# Designing a nanobody against a Streptomyces PH domain-containing protein

The target, a PH domain-containing protein from Streptomyces: MAVDRRNSVVVDINGVAFEDHGVSVDFSWEEIRSVHYKASGNGKALMVAVIHLDGGFFECAVEAKPRERLHQWFAHLAQVLGHYRPMG

The starting nanobody, numbered sequentially along its chain: ELQLVESGGGLVQAGGSLTVSCAASGFTISDNTMGWSRQAPGKERELVAYILTIGVTDYEDTVKGRFTISRDNAKNTLYLQMNSLKPEDTAMYYCARLRNLPVPDAYWGQGTQVTVSG

Predicted starting complex, target first:
Amino acid sequence: MAVDRRNSVVVDINGVAFEDHGVSVDFSWEEIRSVHYKASGNGKALMVAVIHLDGGFFECAVEAKPRERLHQWFAHLAQVLGHYRPMG
Amino acid sequence: ELQLVESGGGLVQAGGSLTVSCAASGFTISDNTMGWSRQAPGKERELVAYILTIGVTDYEDTVKGRFTISRDNAKNTLYLQMNSLKPEDTAMYYCARLRNLPVPDAYWGQGTQVTVSG
């Protein structure tokens, strides 16, 4: 869903998947306590965080090029999270 | 040079409150996930609270509702407010910069001792 040169964030029916400099981790919806996202302080990147039911945390940042894509990623994330996480 | 310096530890009676502080230099705390870990004698170090770069906080179950992690980005300082302290909270408390991706990594301060009597 969101990708740059080194990192990616995918949110789909299976859950949330991060890739960070070639290292991948996947979270099924059943093991996720919460998902959070925001723009980075410089406005260039999407930041996504997963908090696991066991209390572990994982963060991934993906730079938007061009910057207009960041708006598209926010809109898509809001829609997808509403679909797969209907309570919130 | 990167540095984390904890302070504010001490002796406190059970049921009491204490705030420990961590002054960071060499990096910006708001750009990093920060946390507090503790280690009691004979026990493994455990993460008790963290605050993500995005500002979300979470707590280990036994301190939830009693401890509050916060940061003052202008002072580059991390805090842990501890209320309703119990003897089981006695430990060396460490400030940490934490990362789980791409690989788990942690940078620890020197620690500040919290001792709860009663």
């Amino acid at each position: 869903m969101a990708v740059d040169r080194r990192n990616s964030v995918v949110v789909d029916i299976n859950g949330v998947a991060f890739e960070d400099h070639g290292v991948s981790v996947d979270f099924s919806w059943e093991e996720i306590r919460s998902v959070h996202y925001k723009a980075s302080g410089n406005g260039k990147a999407l930041m996504v965080a997963v908090i696991h039911l066991d209390g572990g945390f994982f963060e991934c940042a993906v730079e938007a090029k061009p910057r207009e894509r960041l708006h598209q990623w926010f809109a898509h994330l809001a829609q997808v999270l509403g679909h797969y996480r209907p309570m919130g | 040079e990167l540095q984390l310096v904890e302070s504010g530890g001490g002796l406190v009676q059970a049921g009491g409150s204490l705030t420990v502080s961590c002054a960071a230099s060499g990096f910006t705390i708001s750009d990093n996930t920060m946390g507090w870990s503790r280690q009691a004698p004979g026990k493994e170090r455990e993460l008790v609270a963290y605050i993500l770069t995005i500002g979300v906080t979470d707590y280990e179950d036994t301190v939830k509702g009693r401890f509050t992690i916060s940061r003052d980005n202008a002072k580059n300082t991390l805090y842990l407010q501890m209320n309703s302290l119990k003897p089981e909270d006695t430990a060396m408390y460490y400030c940490a910069r934490l990362r789980n991706l791409p690989v788990p990594d942690a940078y620890w301060g020197q620690g500040t001792q919290v001792t709860v009597s009663g």

Every structure and effect described here comes from a computed prediction of the interface, not from a measurement.

## Round 1: L52H

Can histidine replace the binder's CDR2 residue Leu52, which rests against target Ile51, Phe57 and Glu59? The modelled interface deteriorates, and the starting design remains the current lead. The variant cannot be placed reliably, perhaps because a polar ring suits this largely hydrophobic patch poorly.

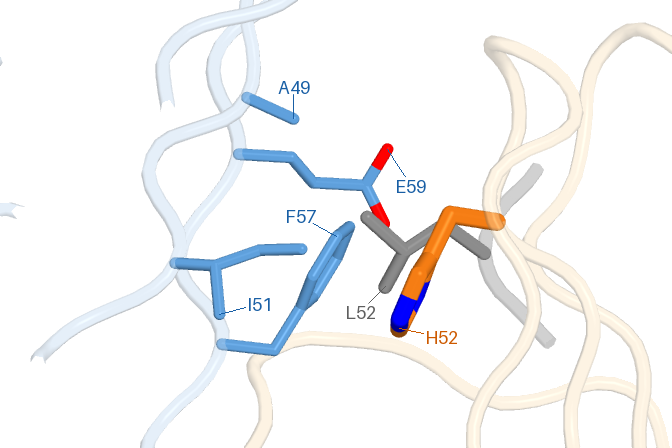
L52H, with the old side chain in gray, the new one in orange, and target Ala49, Ile51, Phe57 and Glu59 in blue. Here and below, any dashes link polar atoms that lie close in one sampled model; the text goes by what most predictions agree on, which may be fewer bonds.

## Round 2: T33I

In CDR1, Thr33 touches target Phe57 and hydrogen-bonds to Glu59, so what happens when it becomes isoleucine? The modelled interface improves, and T33I joins the current lead. Ile33 gives up the hydrogen bond but stays against target Phe57, whose ring may prefer a nonpolar neighbour. Several CDR2 contacts also shift.

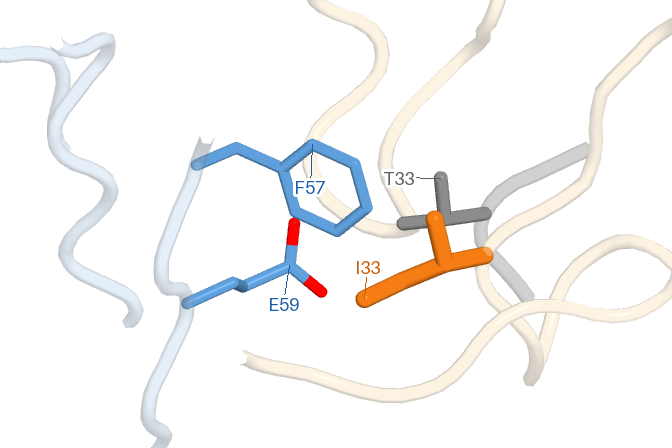
T33I beside target Phe57 and Glu59.

## Round 3: L101W

What does tryptophan do in place of CDR3's Leu101, which now lies against target Gly56? The change is predicted to be neutral and is not kept. Trp101 reaches a broad target patch including Phe18, Val25 and Phe58, but binder Tyr50 loses its hydrogen bond to target Gly55, so gains and losses may cancel.

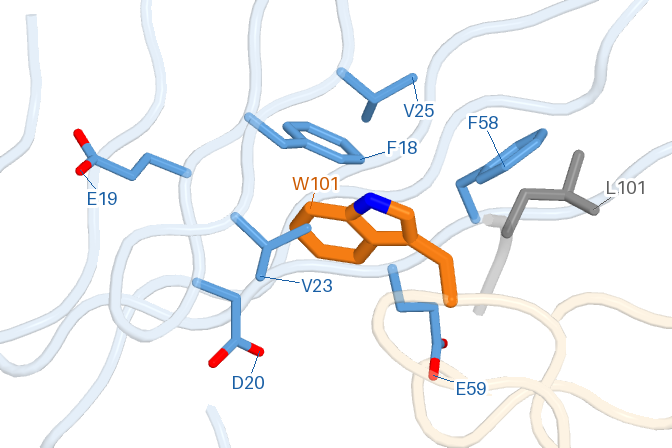
L101W with nearby target residues, including Phe18, Asp20, Val25 and Phe58.

## Round 4: N100L

Asn100 in CDR3 touches target Phe58 and Glu59 and hydrogen-bonds to the latter's backbone. How does the similarly sized leucine compare? The modelled interface deteriorates sharply, so asparagine stays. No dependable binding mode emerges, plausibly because leucine's side chain cannot make that bond.

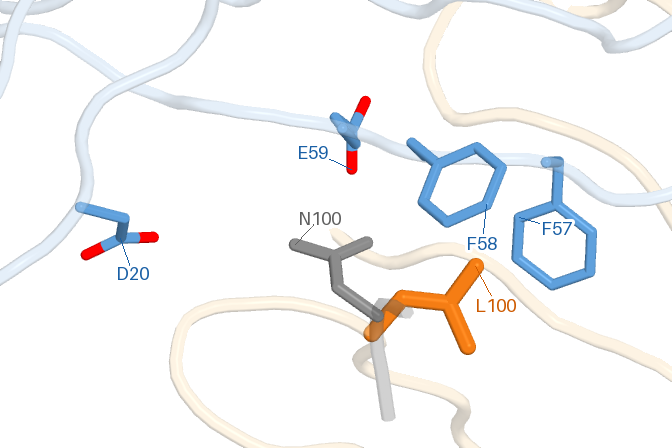
N100L among target Asp20, Phe57, Phe58 and Glu59.

## Round 5: I54V

CDR2's Ile54 nestles among target His36, Tyr37, Lys38, Met47, Ala49 and Glu59, with its backbone hydrogen-bonded to Lys38 and Glu59. What if it is trimmed to valine? This is predicted to be strongly deleterious and is dropped. The binder's placement becomes uncertain, suggesting that even one methyl group matters in filling this site.

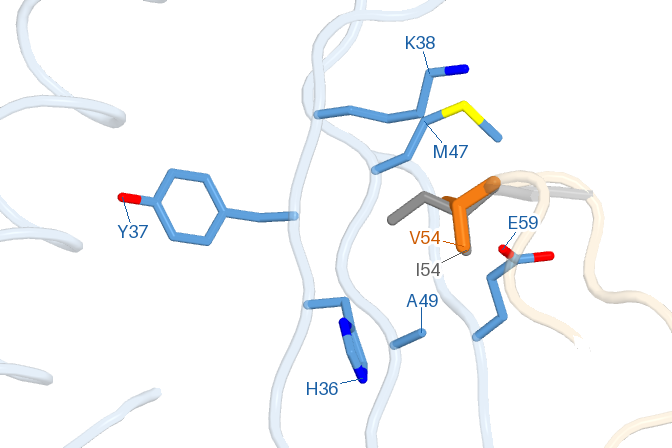
I54V amid target His36, Tyr37, Lys38, Met47, Ala49 and Glu59.

## Round 6: I54R

Would arginine suit the same site, where Ile54 touches both acidic Glu59 and basic Lys38 on the target? The modelled interface deteriorates greatly, and Ile54 is retained. There is no trustworthy complex to inspect, but a long, charged side chain probably fits badly where a compact hydrocarbon sat.

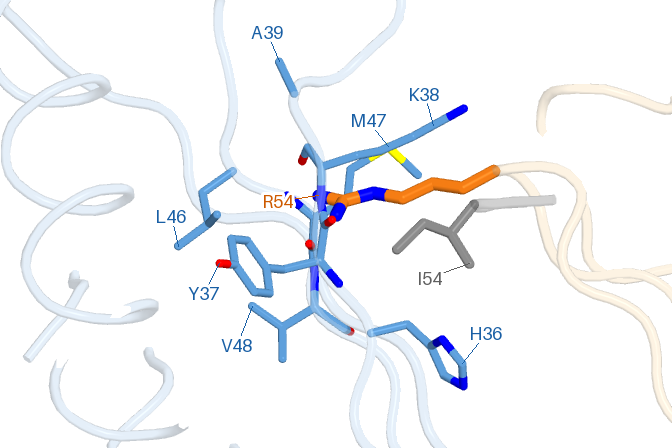
I54R laid onto the earlier design's pose, near target His36, Tyr37, Lys38 and Met47.

## Round 7: N100F

Since binder Asn100 lies against target Phe58 as well as Glu59, could phenylalanine supply an aromatic partner? The change is predicted to be highly deleterious and is discarded. The variant finds no convincing position, and as with leucine, the missing amide hydrogen bond is a likely cause.

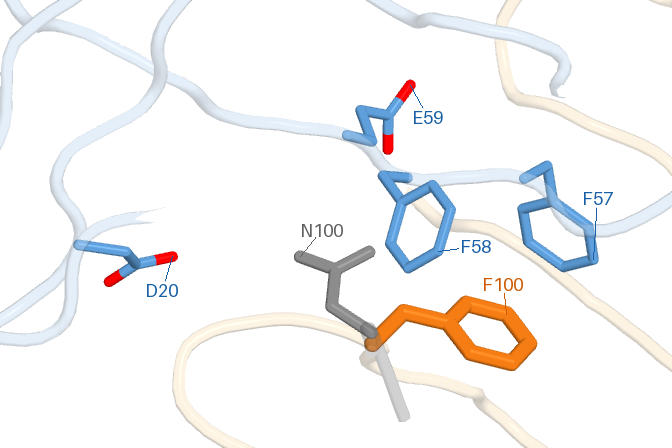
N100F near target Asp20, Phe57, Phe58 and Glu59.

## Round 8: D58Y

Asp58 in CDR2 forms a salt bridge with target Arg33. What comes of exchanging it for tyrosine? D58Y is predicted to be beneficial, making the current lead T33I/D58Y. Tyr58 settles against target Ile51 and Gly55, and covering this surface appears to be worth more than the charge pair.

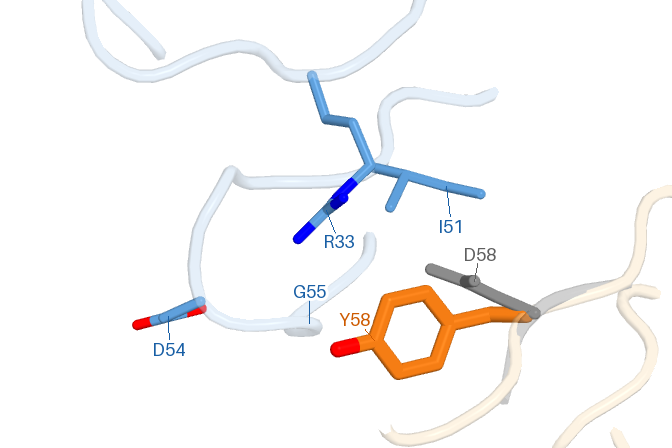
D58Y beside target Arg33, Ile51, Asp54 and Gly55.

## Round 9: V103P

Does it matter if CDR3's Val103, which has no consistent target contact, becomes the more rigid proline? The effect is predicted to be neutral, and valine stays. Pro103 makes no lasting contact either, which probably explains the indifference.

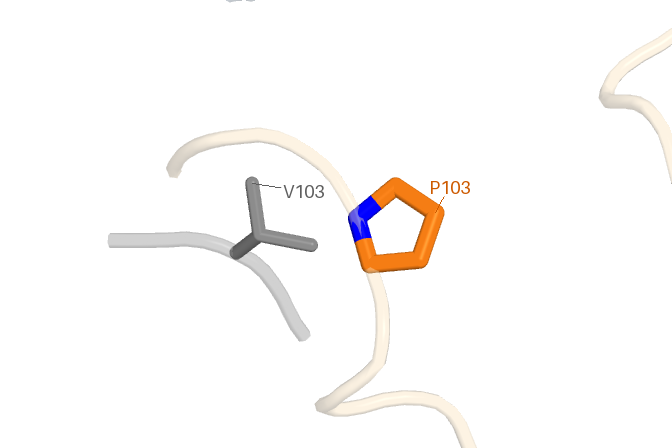
V103P, with no target residue close enough to draw.

## Round 10: N100W

How does tryptophan, a large hydrogen-bond donor, fare where binder Asn100 meets target Phe58 and the Glu59 backbone? The modelled interface deteriorates severely, leaving the current lead as it is. The binder has no reliable placement. Taken with leucine and phenylalanine, this suggests that the site needs a small, precisely positioned polar group.

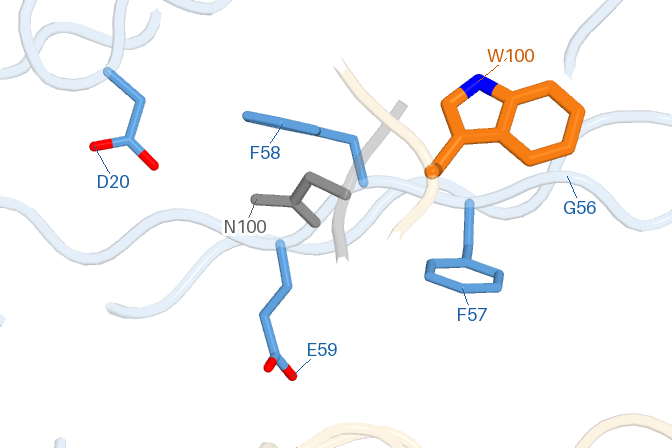
N100W with target Asp20, Gly56, Phe57, Phe58 and Glu59.

## Round 11: T57F

The binder's Thr57, in CDR2, only grazes target Ile51. Would phenylalanine make a difference? The modelled interface is essentially unchanged, and threonine is kept. The ring also just brushes target Ile51, so this position seems to face away from the contact surface.

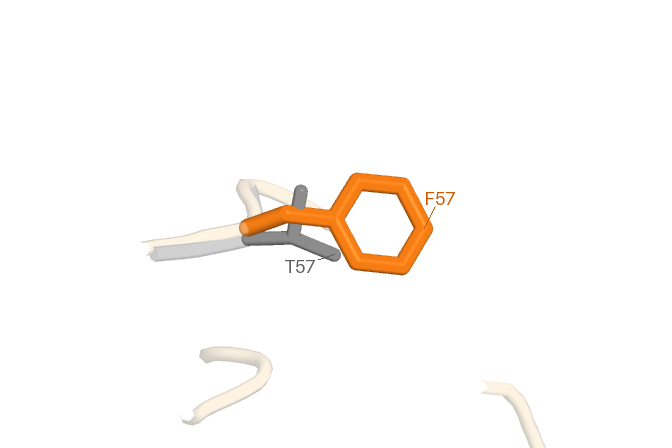
T57F, with no target residue near enough to be shown.

## Round 12: I54F

What about phenylalanine for binder Ile54, currently touching target His36, Tyr37, Lys38, Met47 and Glu59? It is predicted to be strongly deleterious and is set aside. The complex loses any well-defined arrangement. Together with valine and arginine, this implies that the site selects for shape as well as hydrophobicity.

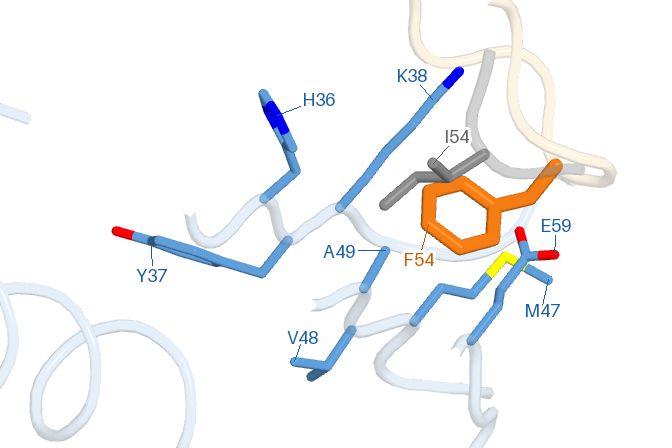
I54F among target residues including His36, Lys38, Met47 and Ala49.

## Round 13: I33P

Can proline take over from binder Ile33, which leans on target Phe57? The modelled interface improves, and the current lead becomes T33P/D58Y relative to the start. Pro33 keeps that contact, while binder Ile54 gains target Val48 and Ala49 and stops packing against Glu59. Proline may offer a nonpolar surface while also steadying the loop.

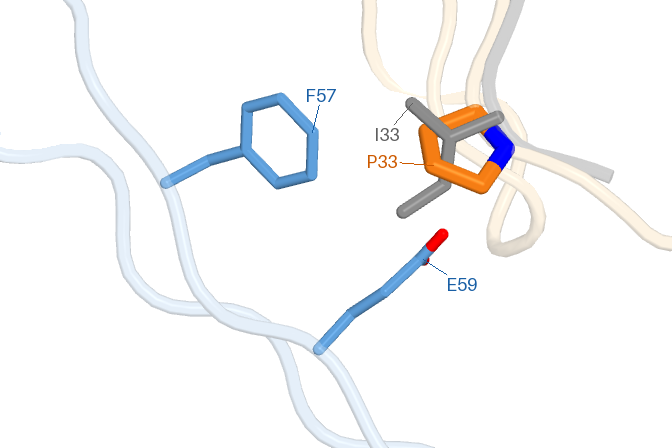
I33P next to target Phe57 and Glu59.

## Round 14: Y58E

Binder Tyr58 now lies against target Arg33, Ile51 and Gly55. What follows if glutamate brings back a negative charge, with more reach than aspartate? The change is predicted to be deleterious, so tyrosine stays. Glu58 forms a salt bridge with target Arg33 and touches Ile51, but leaves Gly55. A broad ring apparently serves better than either acid.

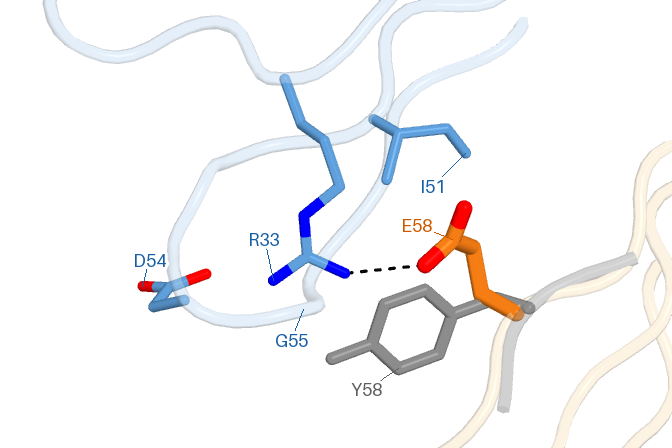
Y58E alongside target Arg33, Ile51, Asp54 and Gly55.

## Round 15: L101S

Binder Leu101 now contacts target Phe27, His52, Gly56 and Phe57, and shares a backbone-to-backbone hydrogen bond with Phe57. What does shrinking it to serine do? The result is predicted to be neutral, and leucine remains. Ser101 loses the packing but keeps that bond and adds another to the target's Phe57 backbone, which may compensate.

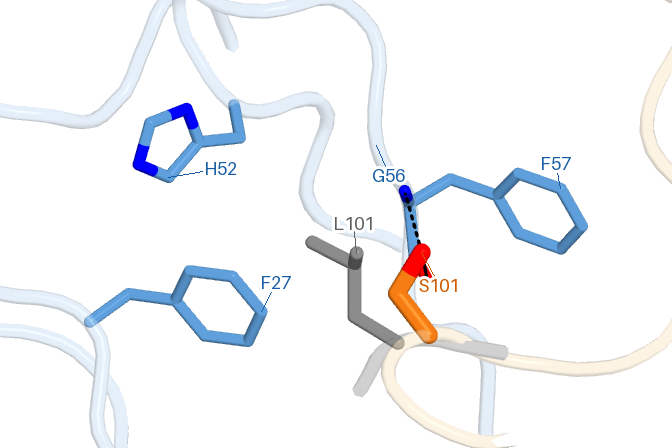
L101S near target Phe27, His52, Gly56 and Phe57.

## Round 16: P102Q

How does glutamine compare with CDR3's Pro102, which only skims target Val25? The modelled interface holds about level, and the change is not adopted. Gln102 touches target Gly56 and Phe57 and hydrogen-bonds to the Gly56 backbone. Binder Leu101 stops packing against both, so contacts seem merely to be redistributed.

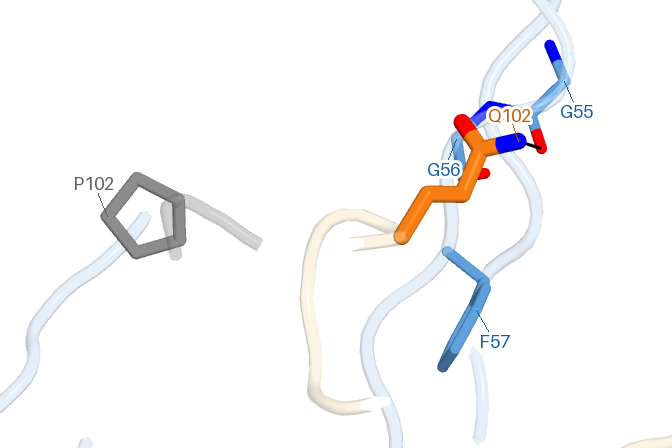
P102Q, with the old binder laid onto the new pose, beside target Gly55, Gly56 and Phe57.

## Round 17: V56Y

Val56 in CDR2 sits against target His36. Is tyrosine a suitable partner for that ring? The modelled interface deteriorates, and valine is retained. Tyr56 touches target His36 and Ile51, but binder Ile54 loses target Val48 and binder Tyr58 loses target Arg33. The extra bulk may disturb its neighbours.

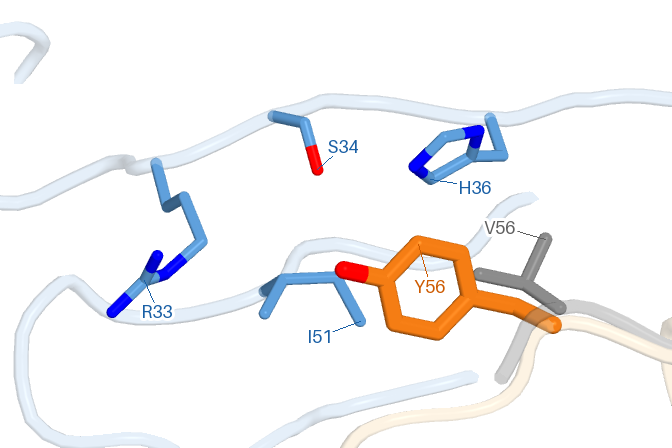
V56Y with target Arg33, Ser34, His36 and Ile51.

## Round 18: L52R

What if arginine replaces binder Leu52, now resting on target Phe57 with acidic Glu59 nearby? The change is predicted to be severely deleterious and is not carried forward. No credible complex results. As with histidine, the likely problem is a polar group in a place suited to hydrocarbon.

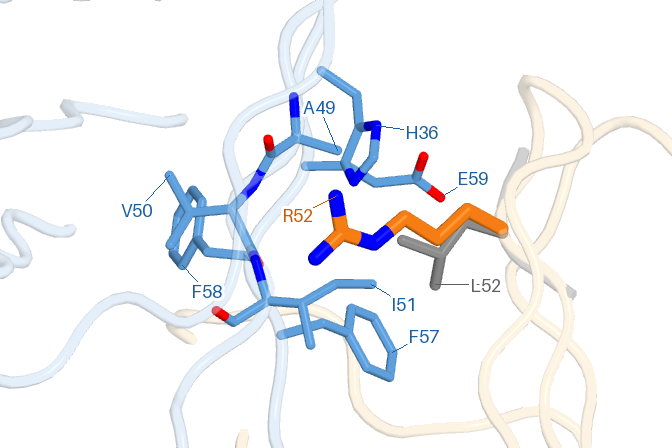
L52R laid onto the earlier design's pose, near target Ala49, Ile51, Phe57 and Glu59.

## Round 19: T53N

CDR2's Thr53 touches target Met47 and hydrogen-bonds to Glu59 through both backbone and side chain. Can asparagine, also polar, do the same job? The modelled interface deteriorates, so threonine stays. Asn53 keeps only the backbone bond, suggesting that threonine's pairing of hydroxyl and methyl groups is what suits this spot.

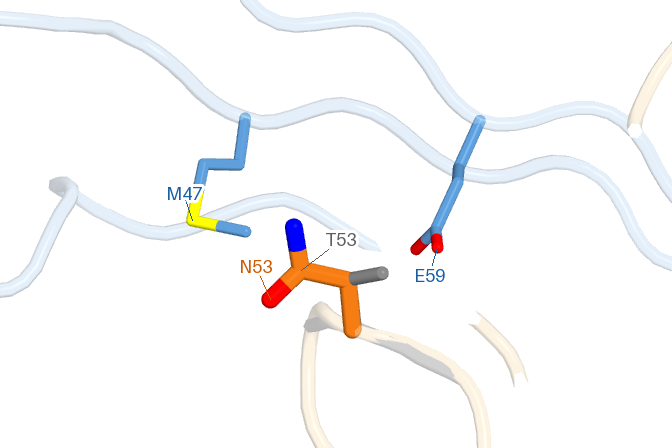
T53N beside target Met47 and Glu59.

## What this target wants from a binder

The best design overall is T33P/D58Y: ELQLVESGGGLVQAGGSLTVSCAASGFTISDNPMGWSRQAPGKERELVAYILTIGVTYYEDTVKGRFTISRDNAKNTLYLQMNSLKPEDTAMYYCARLRNLPVPDAYWGQGTQVTVSG

Its modelled interface improves greatly on the starting one, although the prediction carries only moderate confidence.

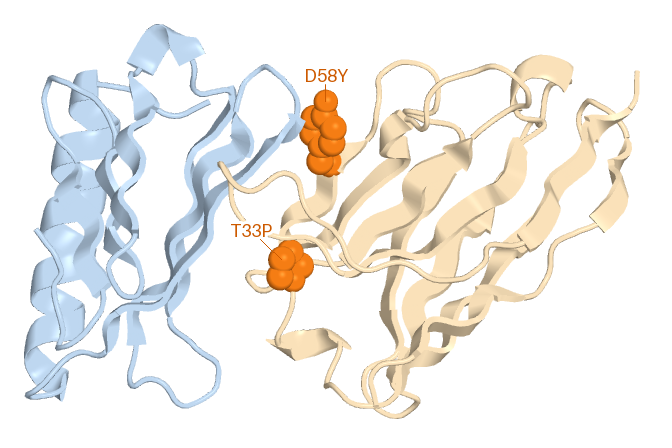
The whole final complex, with the target in pale blue, the binder in pale orange and the side chains that differ from the start as orange spheres.

The predictions favor a binder that covers the target's strands and surrounds target Phe57 with nonpolar surface, supplied here by Pro33, Tyr50, Leu52, Leu98 and Leu101. At binder position 33, proline is preferred to isoleucine, and isoleucine to threonine. At 52, leucine is preferred to histidine or arginine.

Elsewhere in CDR2, they favor isoleucine's particular shape at 54, among target His36, Lys38 and Met47, and a compact valine at 56. At 58, a tyrosine spanning target Arg33, Ile51 and Gly55 does better than a salt-bridging acid. Target Glu59 calls for small polar partners, with binder Thr53 hydrogen-bonding to it and Asn100 engaging its backbone.

The changes to avoid in the binder, by these predictions, are resizing Ile54, putting polar or charged groups at 52, replacing Asn100 with a hydrophobic residue, swapping Thr53 for asparagine and adding bulk at 56. Binder positions 57, 101, 102 and 103 tolerate the changes tried without gaining from them, so extra contacts alone are no guarantee of stronger predicted binding.